Student: The target is the head-tail connector protein from Clostridium perfringens. Its largely helical site mixes aromatic and aliphatic side chains with polar ones, so how does a binder cover the greasy parts without stranding groups that need hydrogen bonds?

The target sequence: MKDLNIEFVKQYLKVDFPDDDLLIDTIIKGTKSYIISYTGLKKDEVDKIEELKFAALLLIEQMYSNRSALVETDKINFALTTILDMHARNNL

The starting minibinder, 68 residues long: SLSELKKQRKLLKDIIRNAKRILRKKEASKDKDSEDGKYAIVFARQFIAQHKRQLGQVEAAIEEEENN

Predicted complex (target, then binder):
Amino acid sequence: MKDLNIEFVKQYLKVDFPDDDLLIDTIIKGTKSYIISYTGLKKDEVDKIEELKFAALLLIEQMYSNRSALVETDKINFALTTILDMHARNNL
Amino acid sequence: SLSELKKQRKLLKDIIRNAKRILRKKEASKDKDSEDGKYAIVFARQFIAQHKRQLGQVEAAIEEEENN
């Protein structure tokens, strides 16, 4: 999850105002911690896996938007679970 | 369709179960009182709450489909 800074994330979310910067920063930090916990990988191992960057972006958008349609939410949840389980080290 | 809704229900239940496991591990760790540990706990709780809301919507949709 290298290069997952607030400026990059704001471009992804299409947010061009600063009012939510504290919220977005909090979501980024929580997302990184959640993916590390889910996968059981170390931070430097997570940073080397490009697919986990995409999983992080999906999770950040889901947590920030909180207004996805039920069908779109299902596709996001499936993609998140698929990517995270693919890289999870040992828990099954 | 009812079949797709039931698949969504199972996925959401699995997501919530895994998130609860992660939350319990973090709450039991010595790291829980650090700044990063506090962020992780708050995030996991919000994540669980968000997916529980989605599960409630899916369960209501299943009930509606089964009544028609």

Tutor: It meets the site with two helices. Every structure and binding effect here is computed, not measured. Each mutant is made from the current lead and compared with it, and an edit is kept only when it brings a predicted gain.

Student: What does N to V at position 18 of the binder do?

Tutor: N18, on the first helix, only grazes target Y38. The edit is a large predicted loss, and the mutant cannot be placed reliably on the target. The small polar amide may matter more than its light contact suggests.

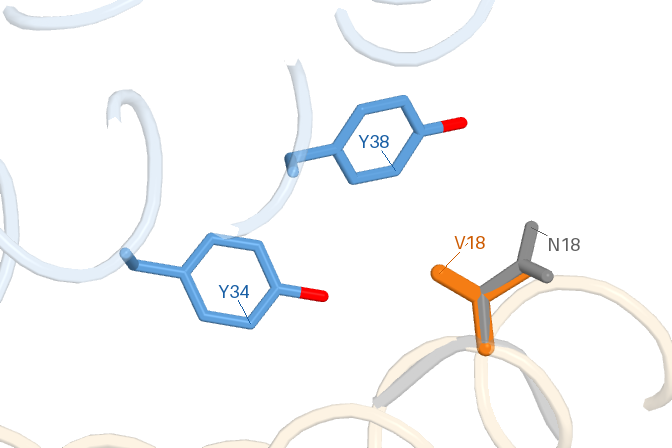
N to V at position 18, overlaid on the earlier pose, with the old side chain gray, the new one orange, and target Y34 and Y38 blue. In every panel, a dashed line is a polar contact in that particular model; the text counts only contacts that most of the models share.

Student: And R to E at position 21?

Tutor: R21 has no lasting contact with the target. The predicted effect is negative, and the binding mode becomes uncertain. Direct contacts don't explain this.

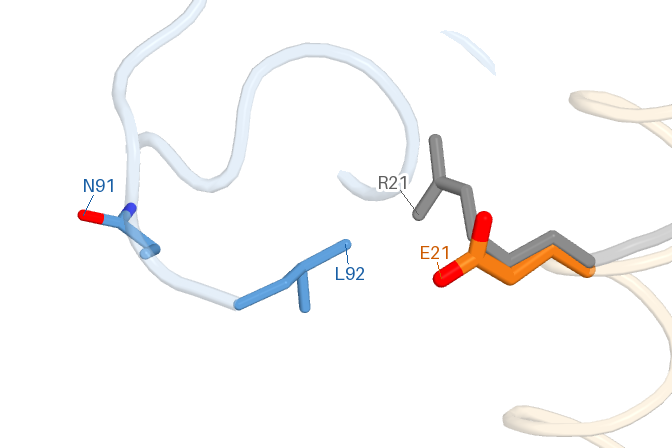
R to E at position 21, with target N91 and L92.

Student: What about F to Y at position 43?

Tutor: F43, on the second helix, lies against target G30, T31, Y34, L59 and M63. Tyrosine is disfavored by the calculation, and no dependable complex emerges. This mostly nonpolar pocket probably lacks room or a partner for the hydroxyl.

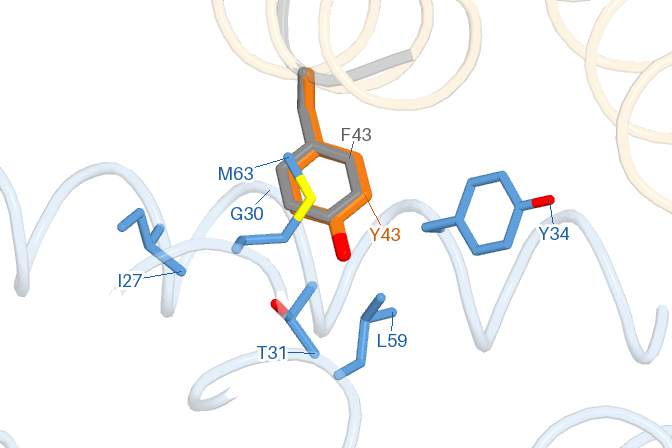
F to Y at position 43, overlaid on the earlier pose, with target G30, T31, Y34, L59 and M63.

Student: How does L to F at position 11 fare?

Tutor: L11, on the first helix, rests against target N77, F78 and T81. A large predicted loss follows, with no trustworthy placement. The rigid ring may be too bulky.

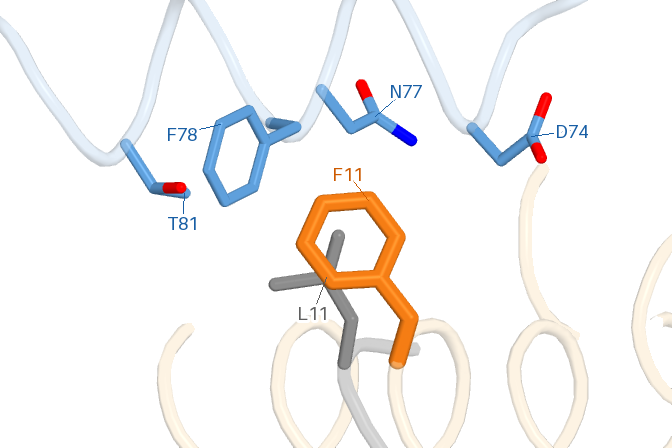
L to F at position 11, with target D74, N77, F78 and T81.

Student: And L to A at position 11?

Tutor: This replaces the same leucine beside target N77, F78 and T81. It is strongly disfavored by the calculation, again leaving the complex uncertain. Alanine probably leaves a gap, so the two mutants together suggest a need for leucine's size and shape.

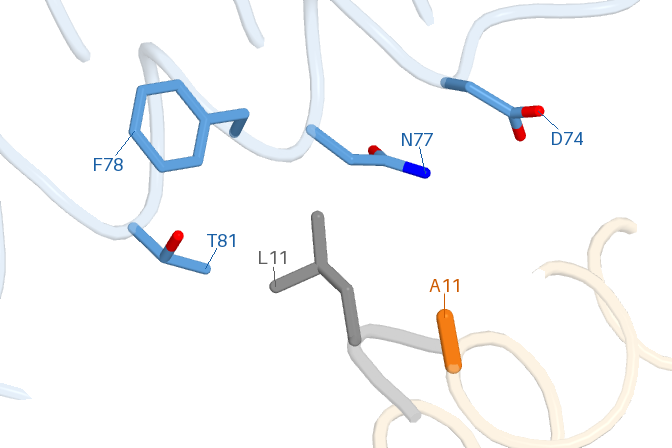
L to A at position 11, with target D74, N77, F78 and T81.

Student: What happens with Q to L at position 50?

Tutor: Q50, on the second helix, hydrogen-bonds to target N66 and the backbone of Q62. The edit is a predicted gain, and this mutant becomes the current lead. Leucine lies against both residues, while binder I15 gains contact with target T81. The shorter side chain may fit better, and hydrogen bonds at a surface often add little because water competes for them.

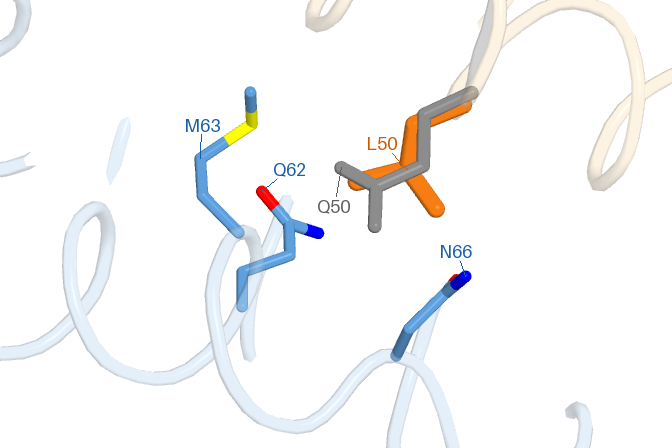
Q to L at position 50, with target Q62, M63 and N66.

Student: What about E to R at position 4?

Tutor: E4, early in the first helix, has no regular partner on the target. The predicted effect is positive, so R4 joins L50 in the current lead. Arginine brushes target V71. Elsewhere, binder K26 gains a hydrogen bond to target S33, and binder L11 loses target T81. A positive charge plausibly suits this region because target D74 is nearby.

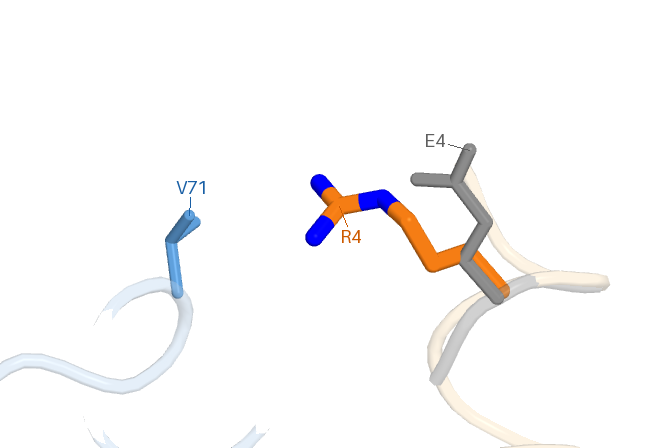
E to R at position 4, with target V71.

Student: And I to L at position 22?

Tutor: I22, on the first helix, leans on target Y34 and Y38. The prediction is essentially unchanged, so isoleucine stays. Leucine keeps both tyrosines and adds target S37, and binder L50 reaches target M63, but binder K26 loses hydrogen bonds to target S33 and S37. Either aliphatic shape seems to suit the rings.

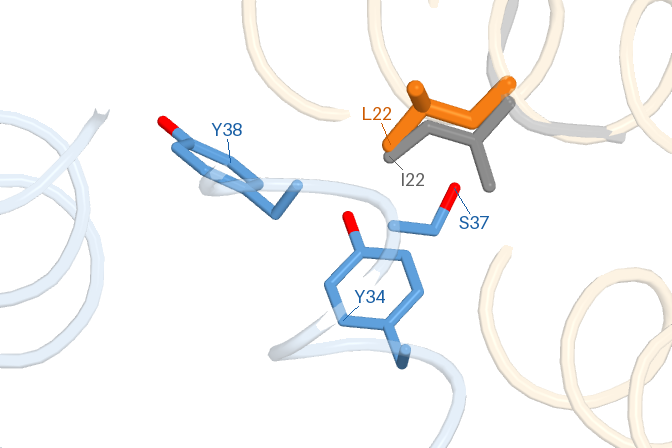
I to L at position 22, with target Y34, S37 and Y38.

Student: What does N to L at position 18 do?

Tutor: N18 still has only a glancing contact with target Y38. The predicted effect is strongly negative, although leucine sits against target Y38 and L92. More contact need not be better: with valine also disfavored, this position seems to need its polar group.

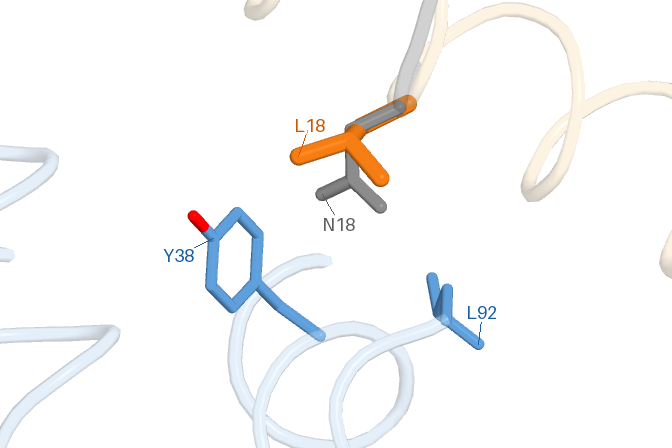
N to L at position 18, with target Y38 and L92.

Student: How about R to V at position 4?

Tutor: R4 just reaches target V71. Replacing it gives a predicted loss. Valine holds no stable target contact, though binder L11 regains target T81 and binder F43 adds target I27. Arginine's advantage over both glutamate and valine fits a role for positive charge.

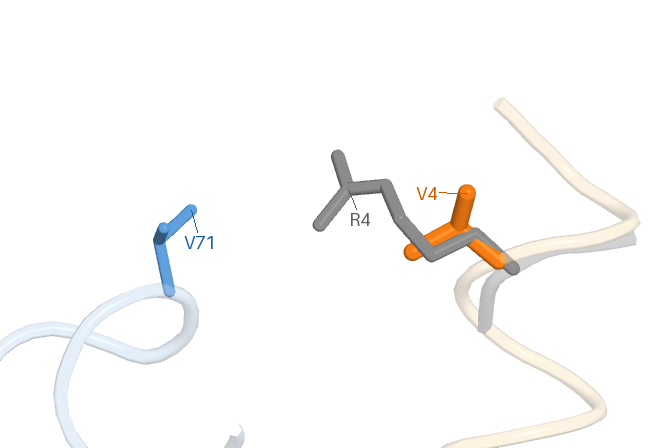
R to V at position 4, with target V71.

Student: And A to L at position 40?

Tutor: A40, on the second helix, skims target S33. Leucine is favored by the calculation, and the current lead now carries R4, L40 and L50. The new side chain covers target S33 and Y34. Binder L11 regains target T81, while binder K26 gives up its hydrogen bonds to target S33 and S37. Leucine likely fills space beside the aromatic ring that alanine leaves open.

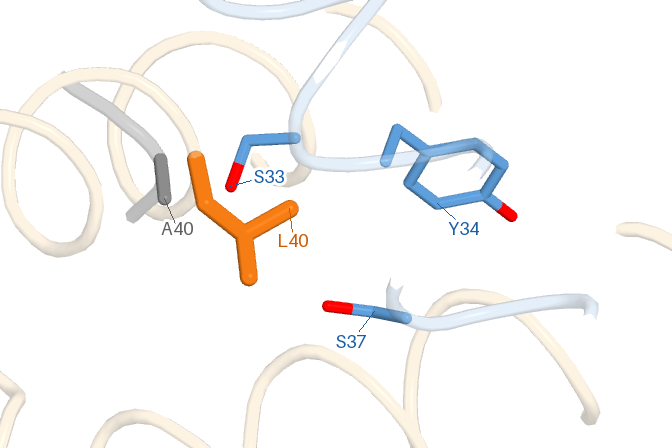
A to L at position 40, with target S33, Y34 and S37.

Student: What comes of I to R at position 22?

Tutor: I22 contacts target Y34 and Y38. The predicted effect is negative. Arginine hydrogen-bonds to Y34 and still meets Y38, but among other shifts, binder A19 loses target Y34 and binder L11 loses target T81. A long, charged side chain probably fits these rings less well than a compact aliphatic one.

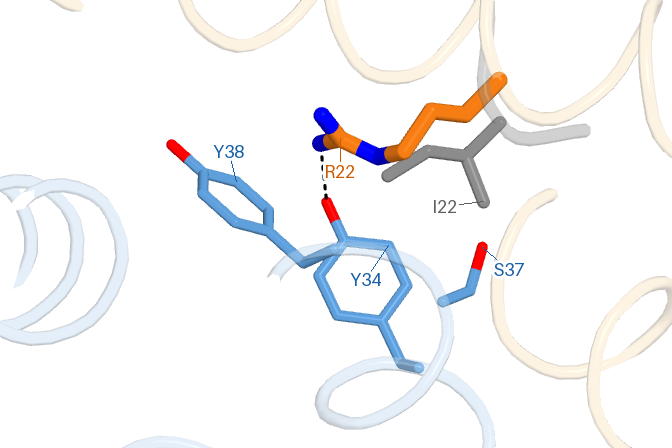
I to R at position 22, with target Y34, S37 and Y38.

Student: And L to N at position 50?

Tutor: In the current lead, L50 rests on target Q62. The calculation finds little difference, and leucine is retained. Asparagine only skirts target M63 and N66, while binder Q46 gains target M63 and binder F43 loses target L59. Since leucine and asparagine are similar in length, the earlier gain may owe more to size than to hydrophobicity.

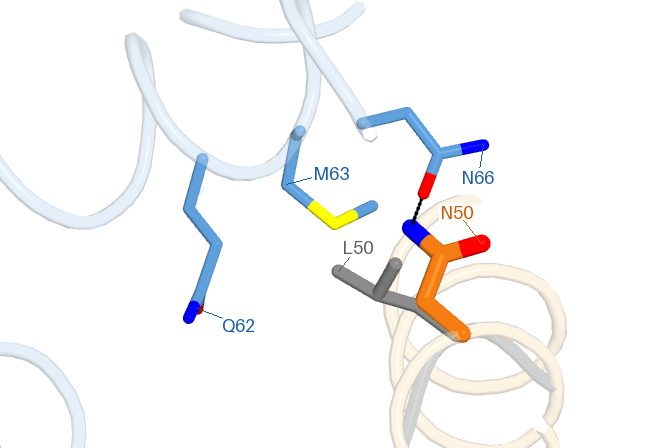
L to N at position 50, with target Q62, M63 and N66.

Student: What about F to S at position 47?

Tutor: F47, a turn along from binder F43, shares target Y34, L59 and M63 with it. The result is a predicted loss. Serine hardly reaches M63, and binder I15 loses target T81. A new hydrogen bond from binder H51 to target Q62 apparently cannot make up for uncovering the hydrophobic patch.

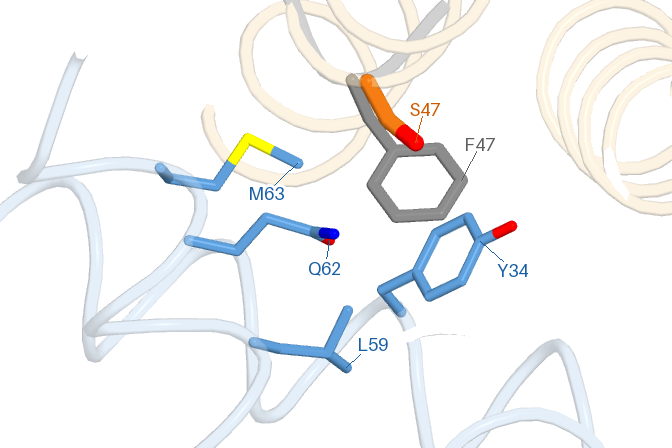
F to S at position 47, with target Y34, L59, Q62 and M63.

Student: How does D to F at position 36 turn out?

Tutor: D36, on the second helix, makes faint contact with target S33. The mutant is heavily disfavored by the calculation and has no reliable docked arrangement. The contacts don't explain why, though aspartate near the start of a helix often stabilizes it.

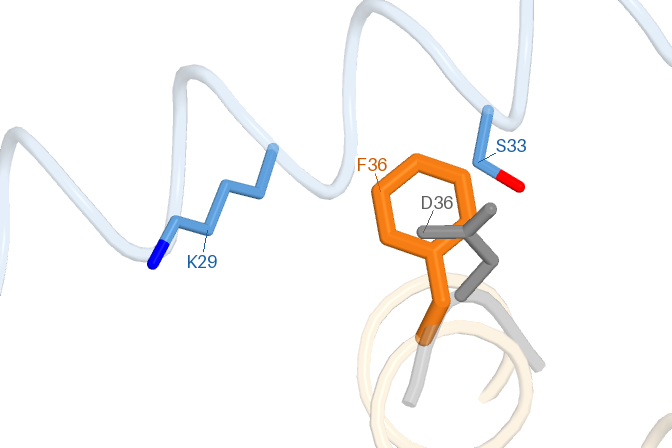
D to F at position 36, overlaid on the earlier pose, with target K29 and S33.

Student: And H to S at position 51?

Tutor: H51, on the second helix, hydrogen-bonds to target N77. The predicted effect is neutral, so histidine remains. Serine finds no consistent partner and binder I15 loses target T81, but binder Q54 gains a hydrogen bond to target Q62, which may compensate.

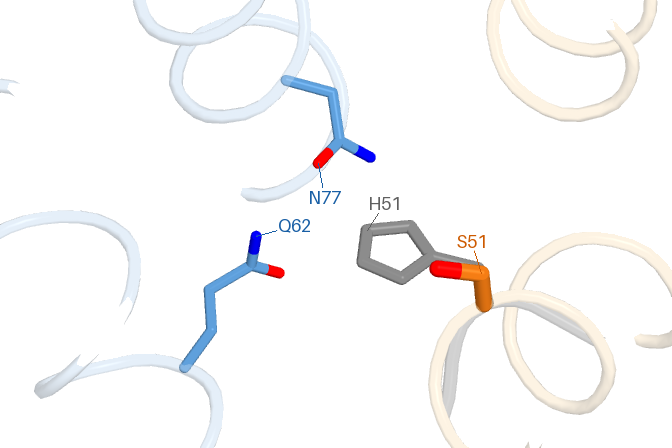
H to S at position 51, with target Q62 and N77.

Student: What does F to M at position 43 do?

Tutor: F43 occupies the pocket formed by target G30, T31, Y34, L59 and M63. Methionine brings a predicted loss. It keeps all those contacts except Y34, which binder A44 picks up amid other rearrangements. Taken with the tyrosine mutant, this suggests the pocket prefers a flat, wholly nonpolar ring.

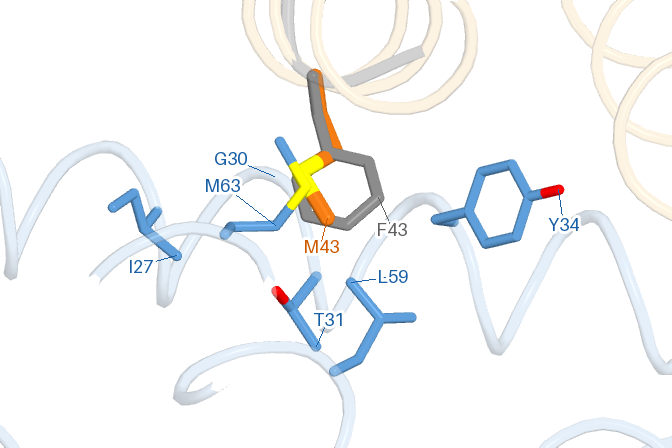
F to M at position 43, with target G30, T31, Y34, L59 and M63.

Student: How about R to H at position 53?

Tutor: R53, on the second helix, has only marginal contact with target N66 in the current lead. The mutant comes out about level in the calculation and is not kept. Histidine makes no persistent contact, so this position probably contributes little.

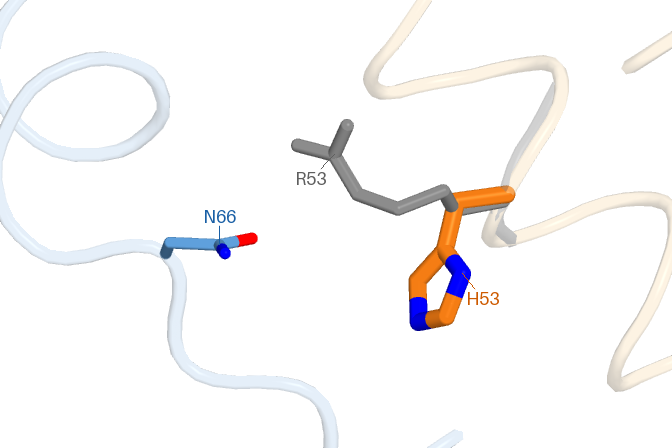
R to H at position 53, with target N66.

Student: And Q to L at position 8?

Tutor: Q8, on the first helix, hydrogen-bonds to the backbone of target L70 and lies against target D74. The predicted loss is large. Leucine still meets D74 but cannot make that bond, and binder L11 loses target T81. The amide probably anchors this end of the helix, so the same substitution that is favored at position 50 is costly here.

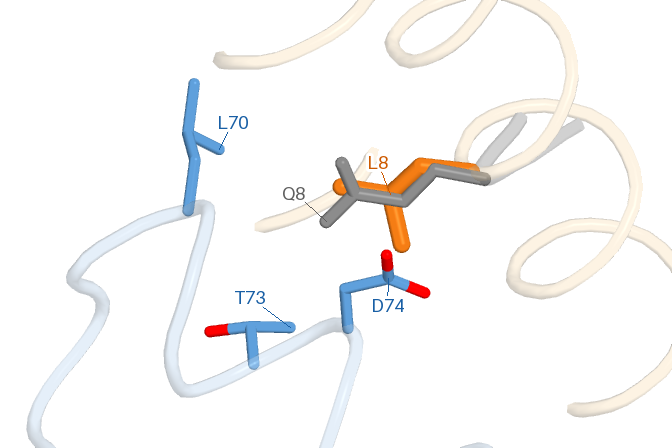
Q to L at position 8, with target L70, T73 and D74.

Student: Which design is best overall?

Tutor: The one combining E to R at position 4, A to L at position 40 and Q to L at position 50. It shows a large predicted gain over the start. In its confidently modelled interface, binder R4 forms a salt bridge with target D74, and binder N18 hydrogen-bonds to target Y38, supporting the earlier inferences about charge and polarity.

Its sequence: SLSRLKKQRKLLKDIIRNAKRILRKKEASKDKDSEDGKYLIVFARQFIALHKRQLGQVEAAIEEEENN

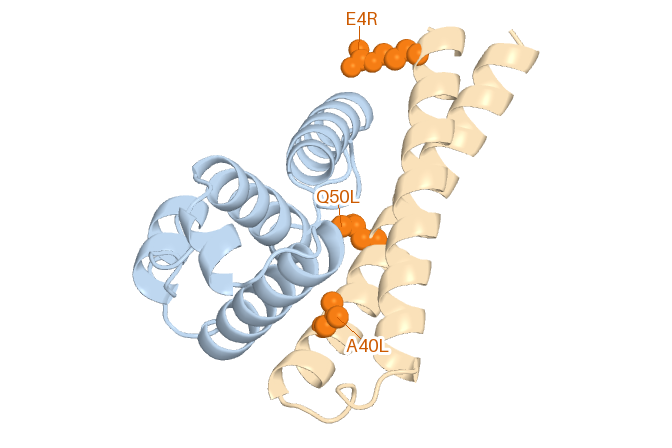
The whole final complex, with the target pale blue, the binder pale orange, and side chains that differ from the start as orange spheres.

Student: So what does this target want from a binder?

Tutor: The predictions favor a hydrophobic center, with phenylalanines at binder positions 43 and 47 over target Y34, L59 and M63. Around it they favor leucine at 40 beside target S33 and Y34, isoleucine or leucine at 22 against target Y34 and Y38, and leucine at 11 by target N77, F78 and T81.

They also favor particular polar residues: arginine at 4 near target D74, glutamine at 8 for the backbone of target L70, asparagine at 18 for target Y38, and aspartate kept at 36. Position 50 accepts leucine or asparagine, while 51 tolerates serine and 53 histidine. They disfavor hydrophobic replacements at 4, 8, 18 and 36, resizing 11, glutamate at 21, arginine at 22, and trading away either phenylalanine.